Biochemist: The target is suppressor of forked domain-containing protein from Mesangiospermae, possibly one domain of it, and the binder is an antibody Fv with heavy chain HC and light chain LC, each numbered straight through.
Target sequence: MRSVQHISSAPGFLAMYERTRQYTLADELLDRMTKRFKTSCNIWLRCIQLALKQSKDLEYIKSIVKCALLSIPQSKRIKFLSQTAILEFKRGVPEEGRSRFELILRESPKRTDLWSVYLDQVIKHL
Starting binder, our first template: VH: EVQLVESGGGVVQPGRSLRLSCAASEFDFSFYNMHWVRQAPGKGLEWVALIDSDDDVKYYADSVKGRFTISRDNSKNTLYLQMNSLRAEDTAVYYCARMQDPDFSDFGDSDVWGQGTTVTVSS VL: EIVMTQSPAFMSATPGDKVNISCKASQDVGSYLNWYQQKPGEAAIFIIQEATNLQPGISPRFSGSGYGTDFTLTINNIESEDAAYYFCLQQLSYPLTFGGGTKVEIK

Predicted starting complex, target first:
């Protein structure tokens, strides 16, 4: 089976669209990418990143999270949720990031690496 | 602190094989794309290979394609480089690297490079 | 593949100088251009992300500029500790490619 094209090559266009505030074009590109690469954690994280940069409301962010979790395999869920929380700390509402990390850690309490990330985010943003 | 430690380097004859390992610690290895970069004696840096964290996608420099295989074992936090049909021009220090992804600079993760392991291919 | 050409290959500078290192891409790489510093016998250190973004812990004497095909790393008020090889890297498309490097020596 041929390897799929590396996702990092597409983000040059995304970064350009974001920098020039062409959010409609960025959204259209991401819509095509989520359909082609629907199991990609990184594509869904770019969707959340873009939505937070546009200051979309919490319900909009939650809808992306729900769609992503229906599409990505179980093995990618902790990565996706923890990285979403980091984006929420940095660009969204930090209390949402905290709530999300606490849910992750309740289900994975032995993940000391995630505890370290969580504490770093709390120190930096709360 | 985040660490990458390479091993498996040595002196080998042309045509032989060698397997490099890179042990990762103090970060969730399974979240990150991982790279091999090499530097021949007295020369510049050359990117060798990538394995993606997300889709298990692999890319190679043209100079090694077909001869080298990058792989990872996330349960062991270990990156590998299988080097077959070695040539004199493969002589280099091989670095294992976690490179900051430009798409995800918001995560604040910096580059992490190992100390390198030396491969010498000589008769 | 995208060829990265650095110039000069070698330069010598006096402490306090302003130094410019050029990196030219064979194709438009947008802003996906990184800079690395490598001191003899050491692994490379990441100094500039995405053409202009100075990494945490790196002296503000370093700055990057450029877009597309022409990029510059600038070292203001150069110090003896800055003696090193400097490499650019394009990160737009695989295979990733480094420039040939610029060796900077301090007198």
């Amino acid at each position: 089976m041929r390897s799929v094209q590396h996702i990092s090559s597409a983000p040059g266009f995304l970064a350009m669209y974001e920098r020039t505030r062409q959010y409609t074009l960025a959204d259209e590109l991401l819509d095509r990418m989520t359909k082609r690469f629907k199991t990609s954690c990184n594509i869904w994280l770019r969707c959340i990143q873009l939505a937070l940069k546009q200051s979309k409301d919490l319900e909009y962010i939650k809808s992306i999270v729900k769609c992503a979790l229906l599409s990505i395999p179980q093995s990618k869920r902790i990565k996706f949720l923890s990285q979403t929380a980091i984006l929420e700390f940095k660009r969204g509402v930090p209390e949402e990031g905290r709530s999300r990390f606490e849910l992750i850690l309740r289900e994975s309490p032995k993940r000391t690496d995630l505890w370290s990330v969580y504490l770093d985010q709390v120190i930096k943003h709360l | 602190e985040v660490q990458l430690v390479e091993s498996g380097g040595g002196v080998v004859q042309p045509g032989r094989s060698l397997r490099l390992s890179c042990a990762a610690s103090e970060f969730d290895f399974s979240f990150y794309n991982m790279h091999w970069v090499r530097q021949a004696p007295g020369k510049g840096l050359e990117w060798v290979a990538l394995i993606d964290s997300d889709d298990d996608v692999k890319y190679y420099a043209d100079s090694v394609k077909g001869r080298f295989t990058i792989s990872r074992d996330n349960s062991k936090n270990t990156l590998y480089l299988q080097m077959n049909s070695l040539r004199a021009e493969d002589t280099a220090v091989y670095y294992c690297a976690r490179m900051q992804d430009p798409d995800f600079s918001d995560f604040g993760d910096s580059d992490v490079w190992g100390q390198g392991t030396t491969v010498t291919v000589s008769s | 593949e995208i060829v990265m050409t650095q110039s000069p290959a070698f330069m010598s500078a006096t402490p306090g100088d302003k130094v410019n290192i050029s990196c030219k891409a064979s194709q438009d790489v947008g802003s996906y251009l990184n800079w690395y510093q490598q001191k003899p016998g050491e692994a490379a250190i990441f100094i500039i992300q995405e053409a202009t973004n100075l990494q945490p812990g790196i002296s503000p004497r370093f700055s990057g500029s450029g877009y597309g095909t022409d990029f510059t790393l600038t070292i203001n008020n150069i110090e003896s500790e800055d003696a090193a090889y400097y490499f650019c890297l394009q990160q737009l498309s695989y295979p990733l490619t480094f420039g040939g490097g610029t060796k900077v020596e301090i007198k």
The structures and outcomes here are all computed, not measured, so any binding effect we discuss is a prediction that may be wrong. Trial 1 is HC D103L/F104L, two neighbors in CDR-H3. What do the old residues touch, and what happens?

Structural biologist: D103 only grazes target R46 and Q49, while F104 lies against target N42, L45 and R46. The double edit comes out far behind the template in the prediction, and the model can't place the new side chains reliably. A likely reason is that leucine lacks the flat aromatic face F104 offers, but the D103 edit may share the blame. The template stays as it was.

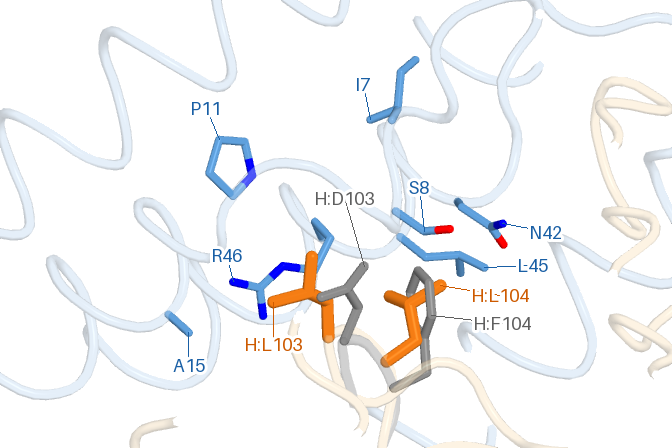
HC D103L/F104L near target N42, L45 and R46, with old side chains gray, new ones orange and target residues blue. These views use one predicted model apiece and draw its polar contacts as dashes; only those that persist from model to model count as bonds in the text.

Biochemist: Trial 2 combines HC S30I in CDR-H1 with LC N53K in CDR-L2 and LC L92H in CDR-L3. Do any of these residues matter to the interface?

Structural biologist: Hardly, in the model. HC S30 and LC N53 have no lasting target contact, and LC L92 just brushes target G12. Even so, the trio scores below the template. No dependable pose comes with it, so the contacts can't say which edit hurts. None is kept.

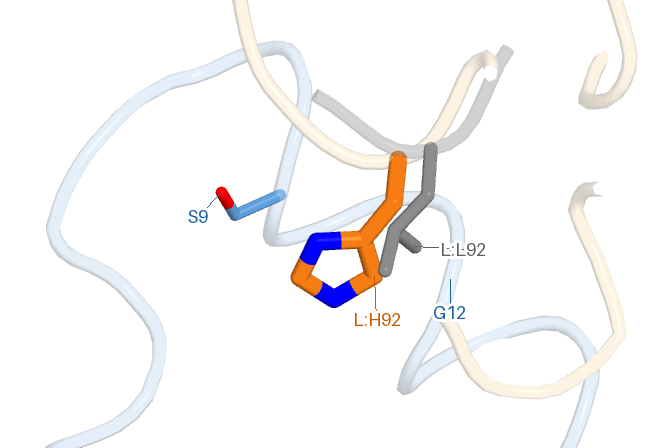
LC L92H, with target S9 and G12.

Biochemist: Trial 3 is HC Y59R in CDR-H2 with LC S31Q in CDR-L1. One adds a positive charge and the other a longer polar side chain. What follows?

Structural biologist: Neither original residue holds the target steadily. Predicted binding is nonetheless greatly reduced, and the new interface isn't resolved with any certainty. The target site is rich in lysine and arginine, so the added arginine may be unwelcome, though that is only an inference and the LC edit came along with it. The template is unchanged.

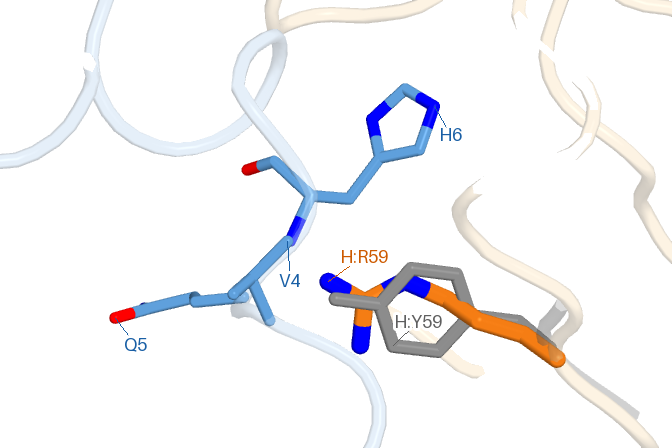
HC Y59R laid onto the earlier design's pose, with target V4, Q5 and H6.

Biochemist: Trial 4 makes three HC edits: F31L and N33L in CDR-H1, and V57M in CDR-H2. All three new side chains are greasy. Where were the old ones?

Structural biologist: F31 rests on target K79 and L114. N33 and V57 make no stable target contact. The edit is predicted to impair binding relative to the template, again without a pose to rely on. Losing the F31 ring is a plausible cause, since leucine covers less surface, but the other two edits can't be cleared. The template keeps F31, N33 and V57.

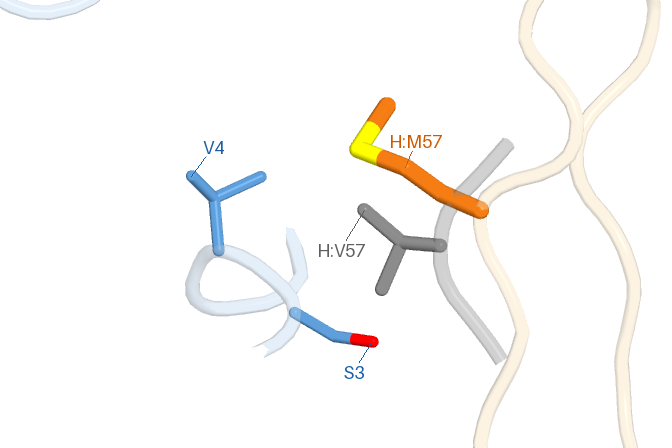
HC V57M laid onto the earlier design's pose, with target S3 and V4.

Biochemist: Trial 5 is HC N33H/D55V, so an acidic residue in CDR-H2 becomes a neutral one. Does D55 touch anything?

Structural biologist: Not steadily in this template, and neither does N33. The pair still comes out behind in the prediction. With no contacts to lose and no trustworthy new pose, the model offers no clear explanation. Both edits are dropped.

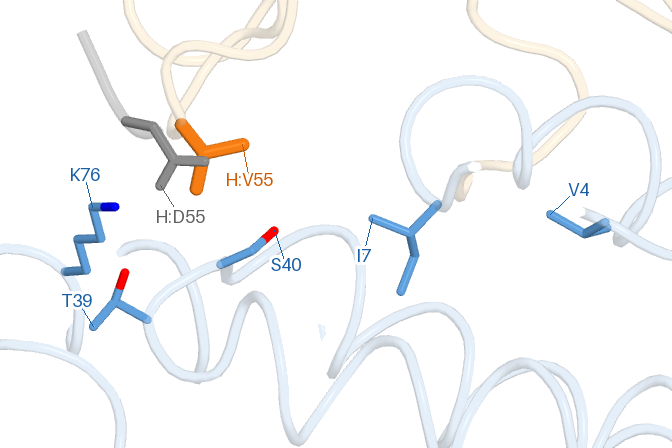
HC D55V, with target V4, I7, T39, S40 and K76.

Biochemist: Trial 6 is HC D106I in CDR-H3 with LC S31R in CDR-L1. What does D106 do in the template?

Structural biologist: A good deal. It lies against target L87, K90 and R91, forms a salt bridge with R91, and its backbone hydrogen-bonds to K90. LC S31 has no firm contact. Computed binding goes down, and the altered interface can't be placed with confidence. Isoleucine can't pair with a positive charge, which probably matters here, although LC S31R was changed too. D106 stays in the template.

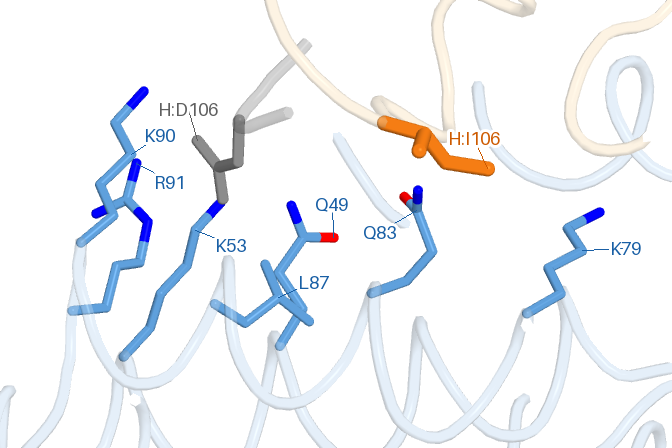
HC D106I laid onto the earlier design's pose, with target Q49, L87, K90 and R91 among the residues drawn.

Biochemist: Trial 7 returns to that position with HC V57A/D106N. Asparagine is nearly the same size as aspartate but has no charge. Is size enough?

Structural biologist: Apparently not. D106 starts with the same contacts to L87, K90 and R91, and V57 with none. The double edit scores far below the template, once more with no reliable pose. The likely loss is the negative charge facing K90 and R91, with V57A as a possible contributor. Neither edit is carried forward.

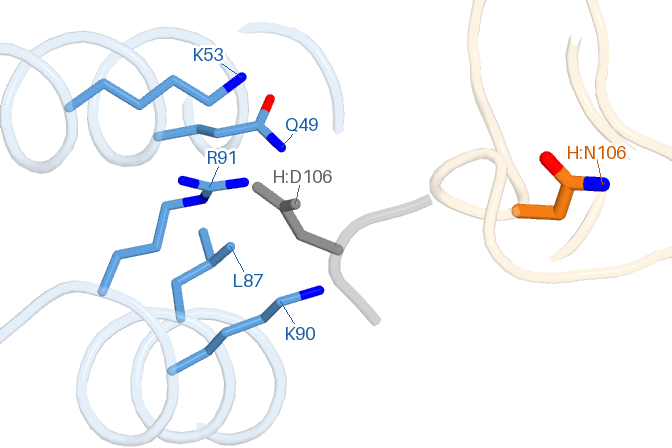
HC D106N laid onto the earlier design's pose, with target Q49, K53, L87, K90 and R91.

Biochemist: Trial 8 is HC D103I with LC S31W. That puts a greasy residue in CDR-H3 and a large aromatic in CDR-L1. What is the effect?

Structural biologist: D103 has only light contact with target R46 and Q49, and LC S31 has none that lasts. Predicted binding is reduced, and the pose is too uncertain to read. Removing an acid close to R46 could be part of it, but the tryptophan can't be separated out. The template stands.

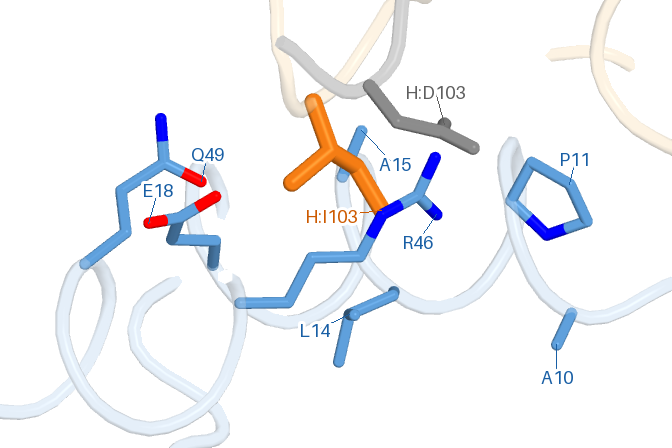
HC D103I, with target P11, A15, R46 and Q49 among the residues drawn.

Biochemist: Trial 9 is HC Y59G in CDR-H2 with LC Y32P in CDR-L1, so two tyrosines go. Were they touching the target?

Structural biologist: No, neither has a steady contact. The pair still falls behind the template in the prediction. Glycine and proline can both alter how a loop folds, so a change in loop shape is possible, but the model gives no firm pose to show it. Both tyrosines remain.

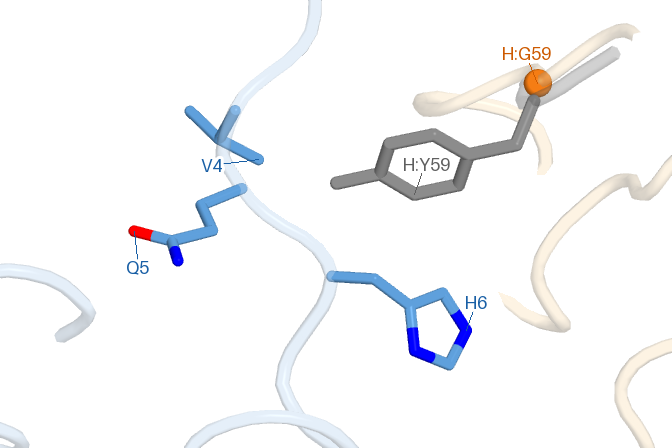
HC Y59G laid onto the earlier design's pose, with target V4, Q5 and H6.

Biochemist: Trial 10 is HC D28S in CDR-H1 with LC Y94N in CDR-L3. D28 is acidic, so what would be given up?

Structural biologist: A salt bridge with target R111. But D28 also sits near target D113, which carries the same charge, and LC Y94 touches nothing steadily. The pair is predicted to improve binding by a large margin, and both edits join the template. S28 now hydrogen-bonds to D113, and as the pose shifts, F31 also reaches target S82 and Q83 while D103 rests on R46. S53 loses its hydrogen bond to K79, and D106 its backbone bond to K90. Relief of the repulsion at D113 is a reasonable inference; N94 still has no steady contact.

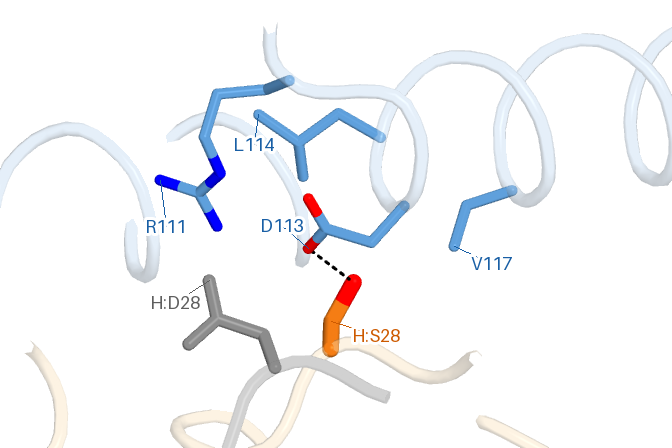
HC D28S, with target R111, D113, L114 and V117.

Biochemist: With S28 and N94 in the template, trial 11 adds HC S30N in CDR-H1 and LC L96T in CDR-L3. What changes?

Structural biologist: S30 makes slight contact with target K79, and LC L96 makes none. The edit scores below the new template. N30 touches K79 and R111 only lightly, T96 stays clear of the target, and S53 regains its hydrogen bond to K79. These contacts don't account for the drop. Neither edit is kept.

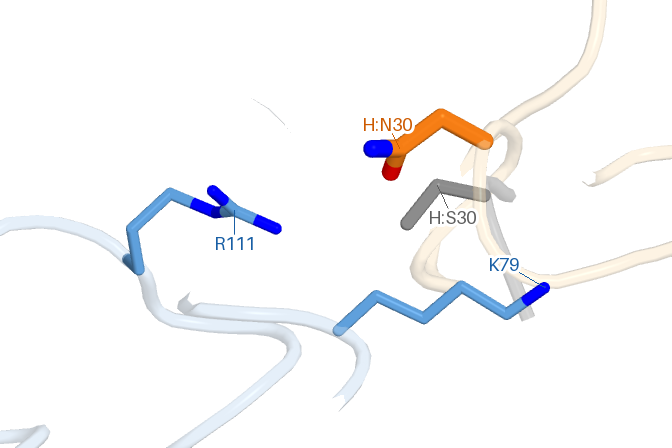
HC S30N, with target K79 and R111.

Biochemist: Trial 12 is HC S53N in CDR-H2 with HC F107L in CDR-H3. That trades a small polar residue for a larger one, and a ring for leucine. How does it fare?

Structural biologist: S53 has slight contact with target N42 and K79, while F107 lies against Q83, I86 and L87. The pair comes out ahead in the prediction, so both edits enter the template. N53 hydrogen-bonds to N42, bonds to K79 through its backbone and lies against K79. L107 keeps all three of the old contacts, though D106 loses a hydrogen bond to Q49. The longer polar side chain at 53 probably helps, but the two edits weren't separated.

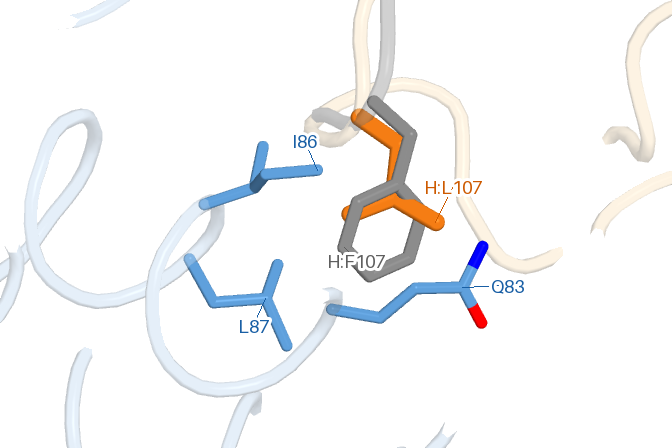
HC F107L, with target Q83, I86 and L87.

Biochemist: Trial 13 is HC F104I/D106N, both in CDR-H3. What is at stake now?

Structural biologist: F104 covers target N42, L45 and R46, and D106 forms salt bridges with K90 and R91. Computed binding goes down sharply. The pose is different: I104 no longer reaches L45, and N106 has only weak contact with K90 and R91. Losing both the ring and the charge fits that result, without showing which costs more. The template is retained.

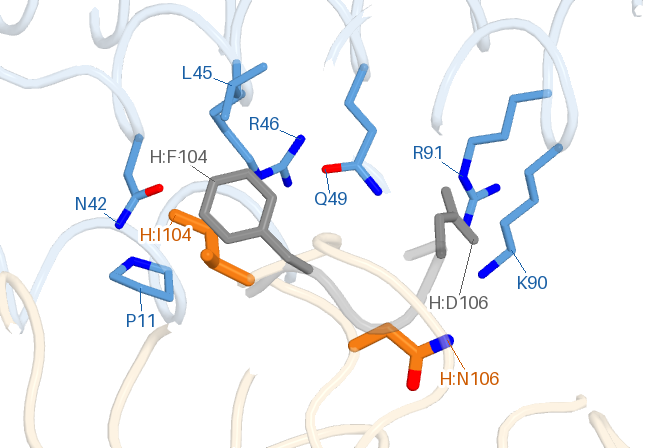
HC F104I/D106N, with target N42, L45, R46, K90 and R91 among the residues drawn.

Biochemist: Trial 14 is HC V57Y in CDR-H2 with LC Y32G in CDR-L1. One tyrosine arrives and another leaves. Does the interface gain?

Structural biologist: V57 has no steady contact, and LC Y32 lightly touches target P11 and A15. The pair is predicted to impair binding severely. Y57 does settle on I7 and S8, F31 reaches I86, and D52 hydrogen-bonds to N42. However, the pose shifts, G32 touches nothing, and D54 loses its hydrogen bond to S40 and its packing on S40 and C41. That weaker hold by D54 may outweigh the gains. Both edits are rejected.

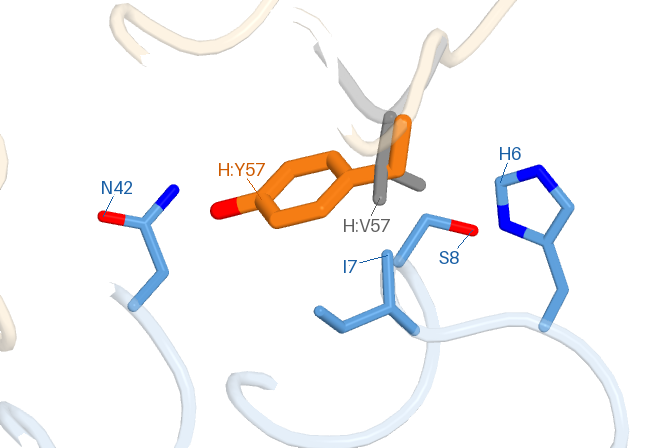
HC V57Y, with the old binder laid onto the new pose and target H6, I7, S8 and N42.

Biochemist: Trial 15 is HC D106Y with LC S93W in CDR-L3, two large aromatics. Could added surface make up for the lost charge?

Structural biologist: D106 has its salt bridges to target K90 and R91, while LC S93 touches nothing steadily. The edit comes out behind the template. Y106 contacts Q49, Q83, I86 and L87, with a hydrogen bond to Q83 and a backbone one to K90, and W93 lies on G12. L107 loses L87 as the pose shifts. The extra contact apparently doesn't compensate for the missing negative charge. D106 and S93 stay.

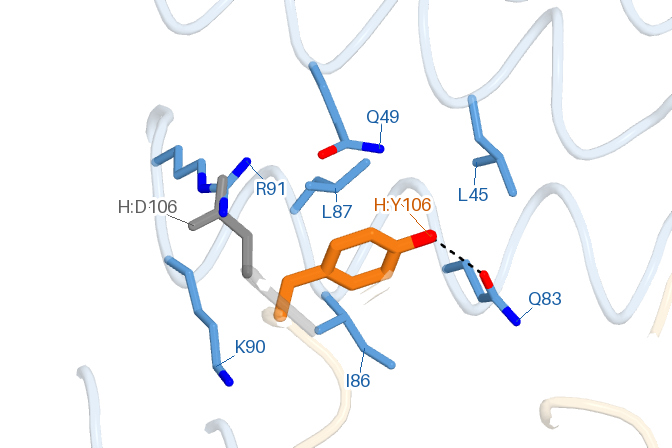
HC D106Y, with target Q49, Q83, I86, L87, K90 and R91 among the residues drawn.

Biochemist: Trial 16 is HC F31D in CDR-H1 with HC D54E in CDR-H2. D54E keeps the charge, so what does each old residue contribute?

Structural biologist: F31 covers target K79, S82, Q83 and L114. D54 hydrogen-bonds to S40 and to the backbone of C41 and N42, and pairs with K76. Predicted binding is strongly reduced. D31 keeps only K79, whereas E54 keeps most of its contacts but no longer packs against C41. S28 loses D113, and D55 loses a salt bridge with K76. A small charged residue is a poor substitute for the F31 ring, which is the likelier problem, though D54E isn't excluded. The template is unchanged.

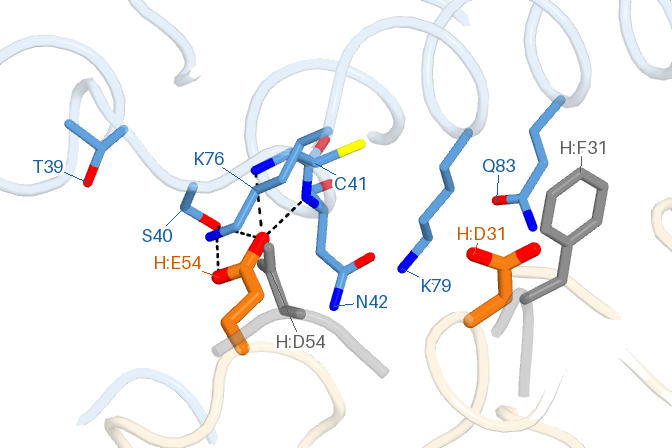
HC F31D/D54E, with target S40, C41, N42, K76, K79 and Q83 among the residues drawn.

Biochemist: Trial 17 is HC Q100V/G108Y in CDR-H3 with LC N94Y, which restores the starting residue there. Do any of them meet the target?

Structural biologist: None does, before or after. Still, predicted binding is improved, and all three edits are carried forward. The pose shifts, so F104 also rests on target Q49 and D106 regains its backbone hydrogen bond to K90, while losing its packing on R91. An indirect effect on the shape of CDR-H3 is possible, but the contacts don't settle it.

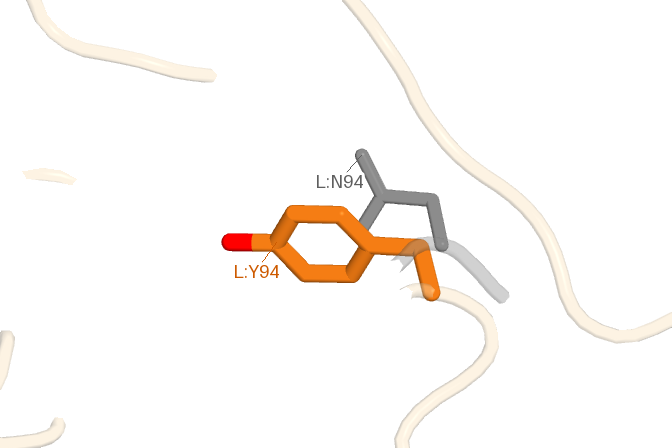
LC N94Y, with no target residue close enough to be drawn.

Biochemist: Which design is the overall best, then, and how does it differ from the start?

Structural biologist: It is the template after trial 17, with HC D28S/S53N/Q100V/F107L/G108Y and the LC back to its starting sequence. It scores far above the start in the prediction.
Best design: VH: EVQLVESGGGVVQPGRSLRLSCAASEFSFSFYNMHWVRQAPGKGLEWVALIDNDDDVKYYADSVKGRFTISRDNSKNTLYLQMNSLRAEDTAVYYCARMVDPDFSDLYDSDVWGQGTTVTVSS VL: EIVMTQSPAFMSATPGDKVNISCKASQDVGSYLNWYQQKPGEAAIFIIQEATNLQPGISPRFSGSGYGTDFTLTINNIESEDAAYYFCLQQLSYPLTFGGGTKVEIK

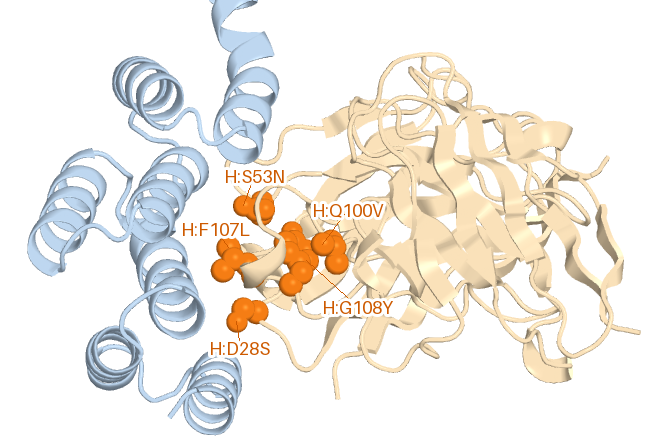
The whole final complex, with the target pale blue, the binder pale orange and side chains that differ from the start as orange spheres.

Biochemist: What does this target want from a binder?

Structural biologist: The predictions favor an HC-led interface with acids facing the target's basic residues. D106 should stay acidic opposite K90 and R91: isoleucine, asparagine and tyrosine all came out behind there. D103 pairs with R46 in the final model, and D54 and D55 pair with K76. Aromatic rings are favored at F104, over N42, L45, R46 and Q49, and at F31, over I78, K79, S82, Q83 and L114. Leucine suits position 107 against Q83, I86 and L87.

Polar, uncharged residues are favored at 28, beside D113, and at 53, beside N42 and K79. What to avoid is an acid next to D113, loss of charge at 106, and a smaller or charged side chain in place of the rings at 31 and 104. Changes at HC V57 and Y59 and LC S31 also fared poorly each time, for reasons the contacts leave open. Every trial combined edits, so each of these lessons is a lead rather than an isolated effect.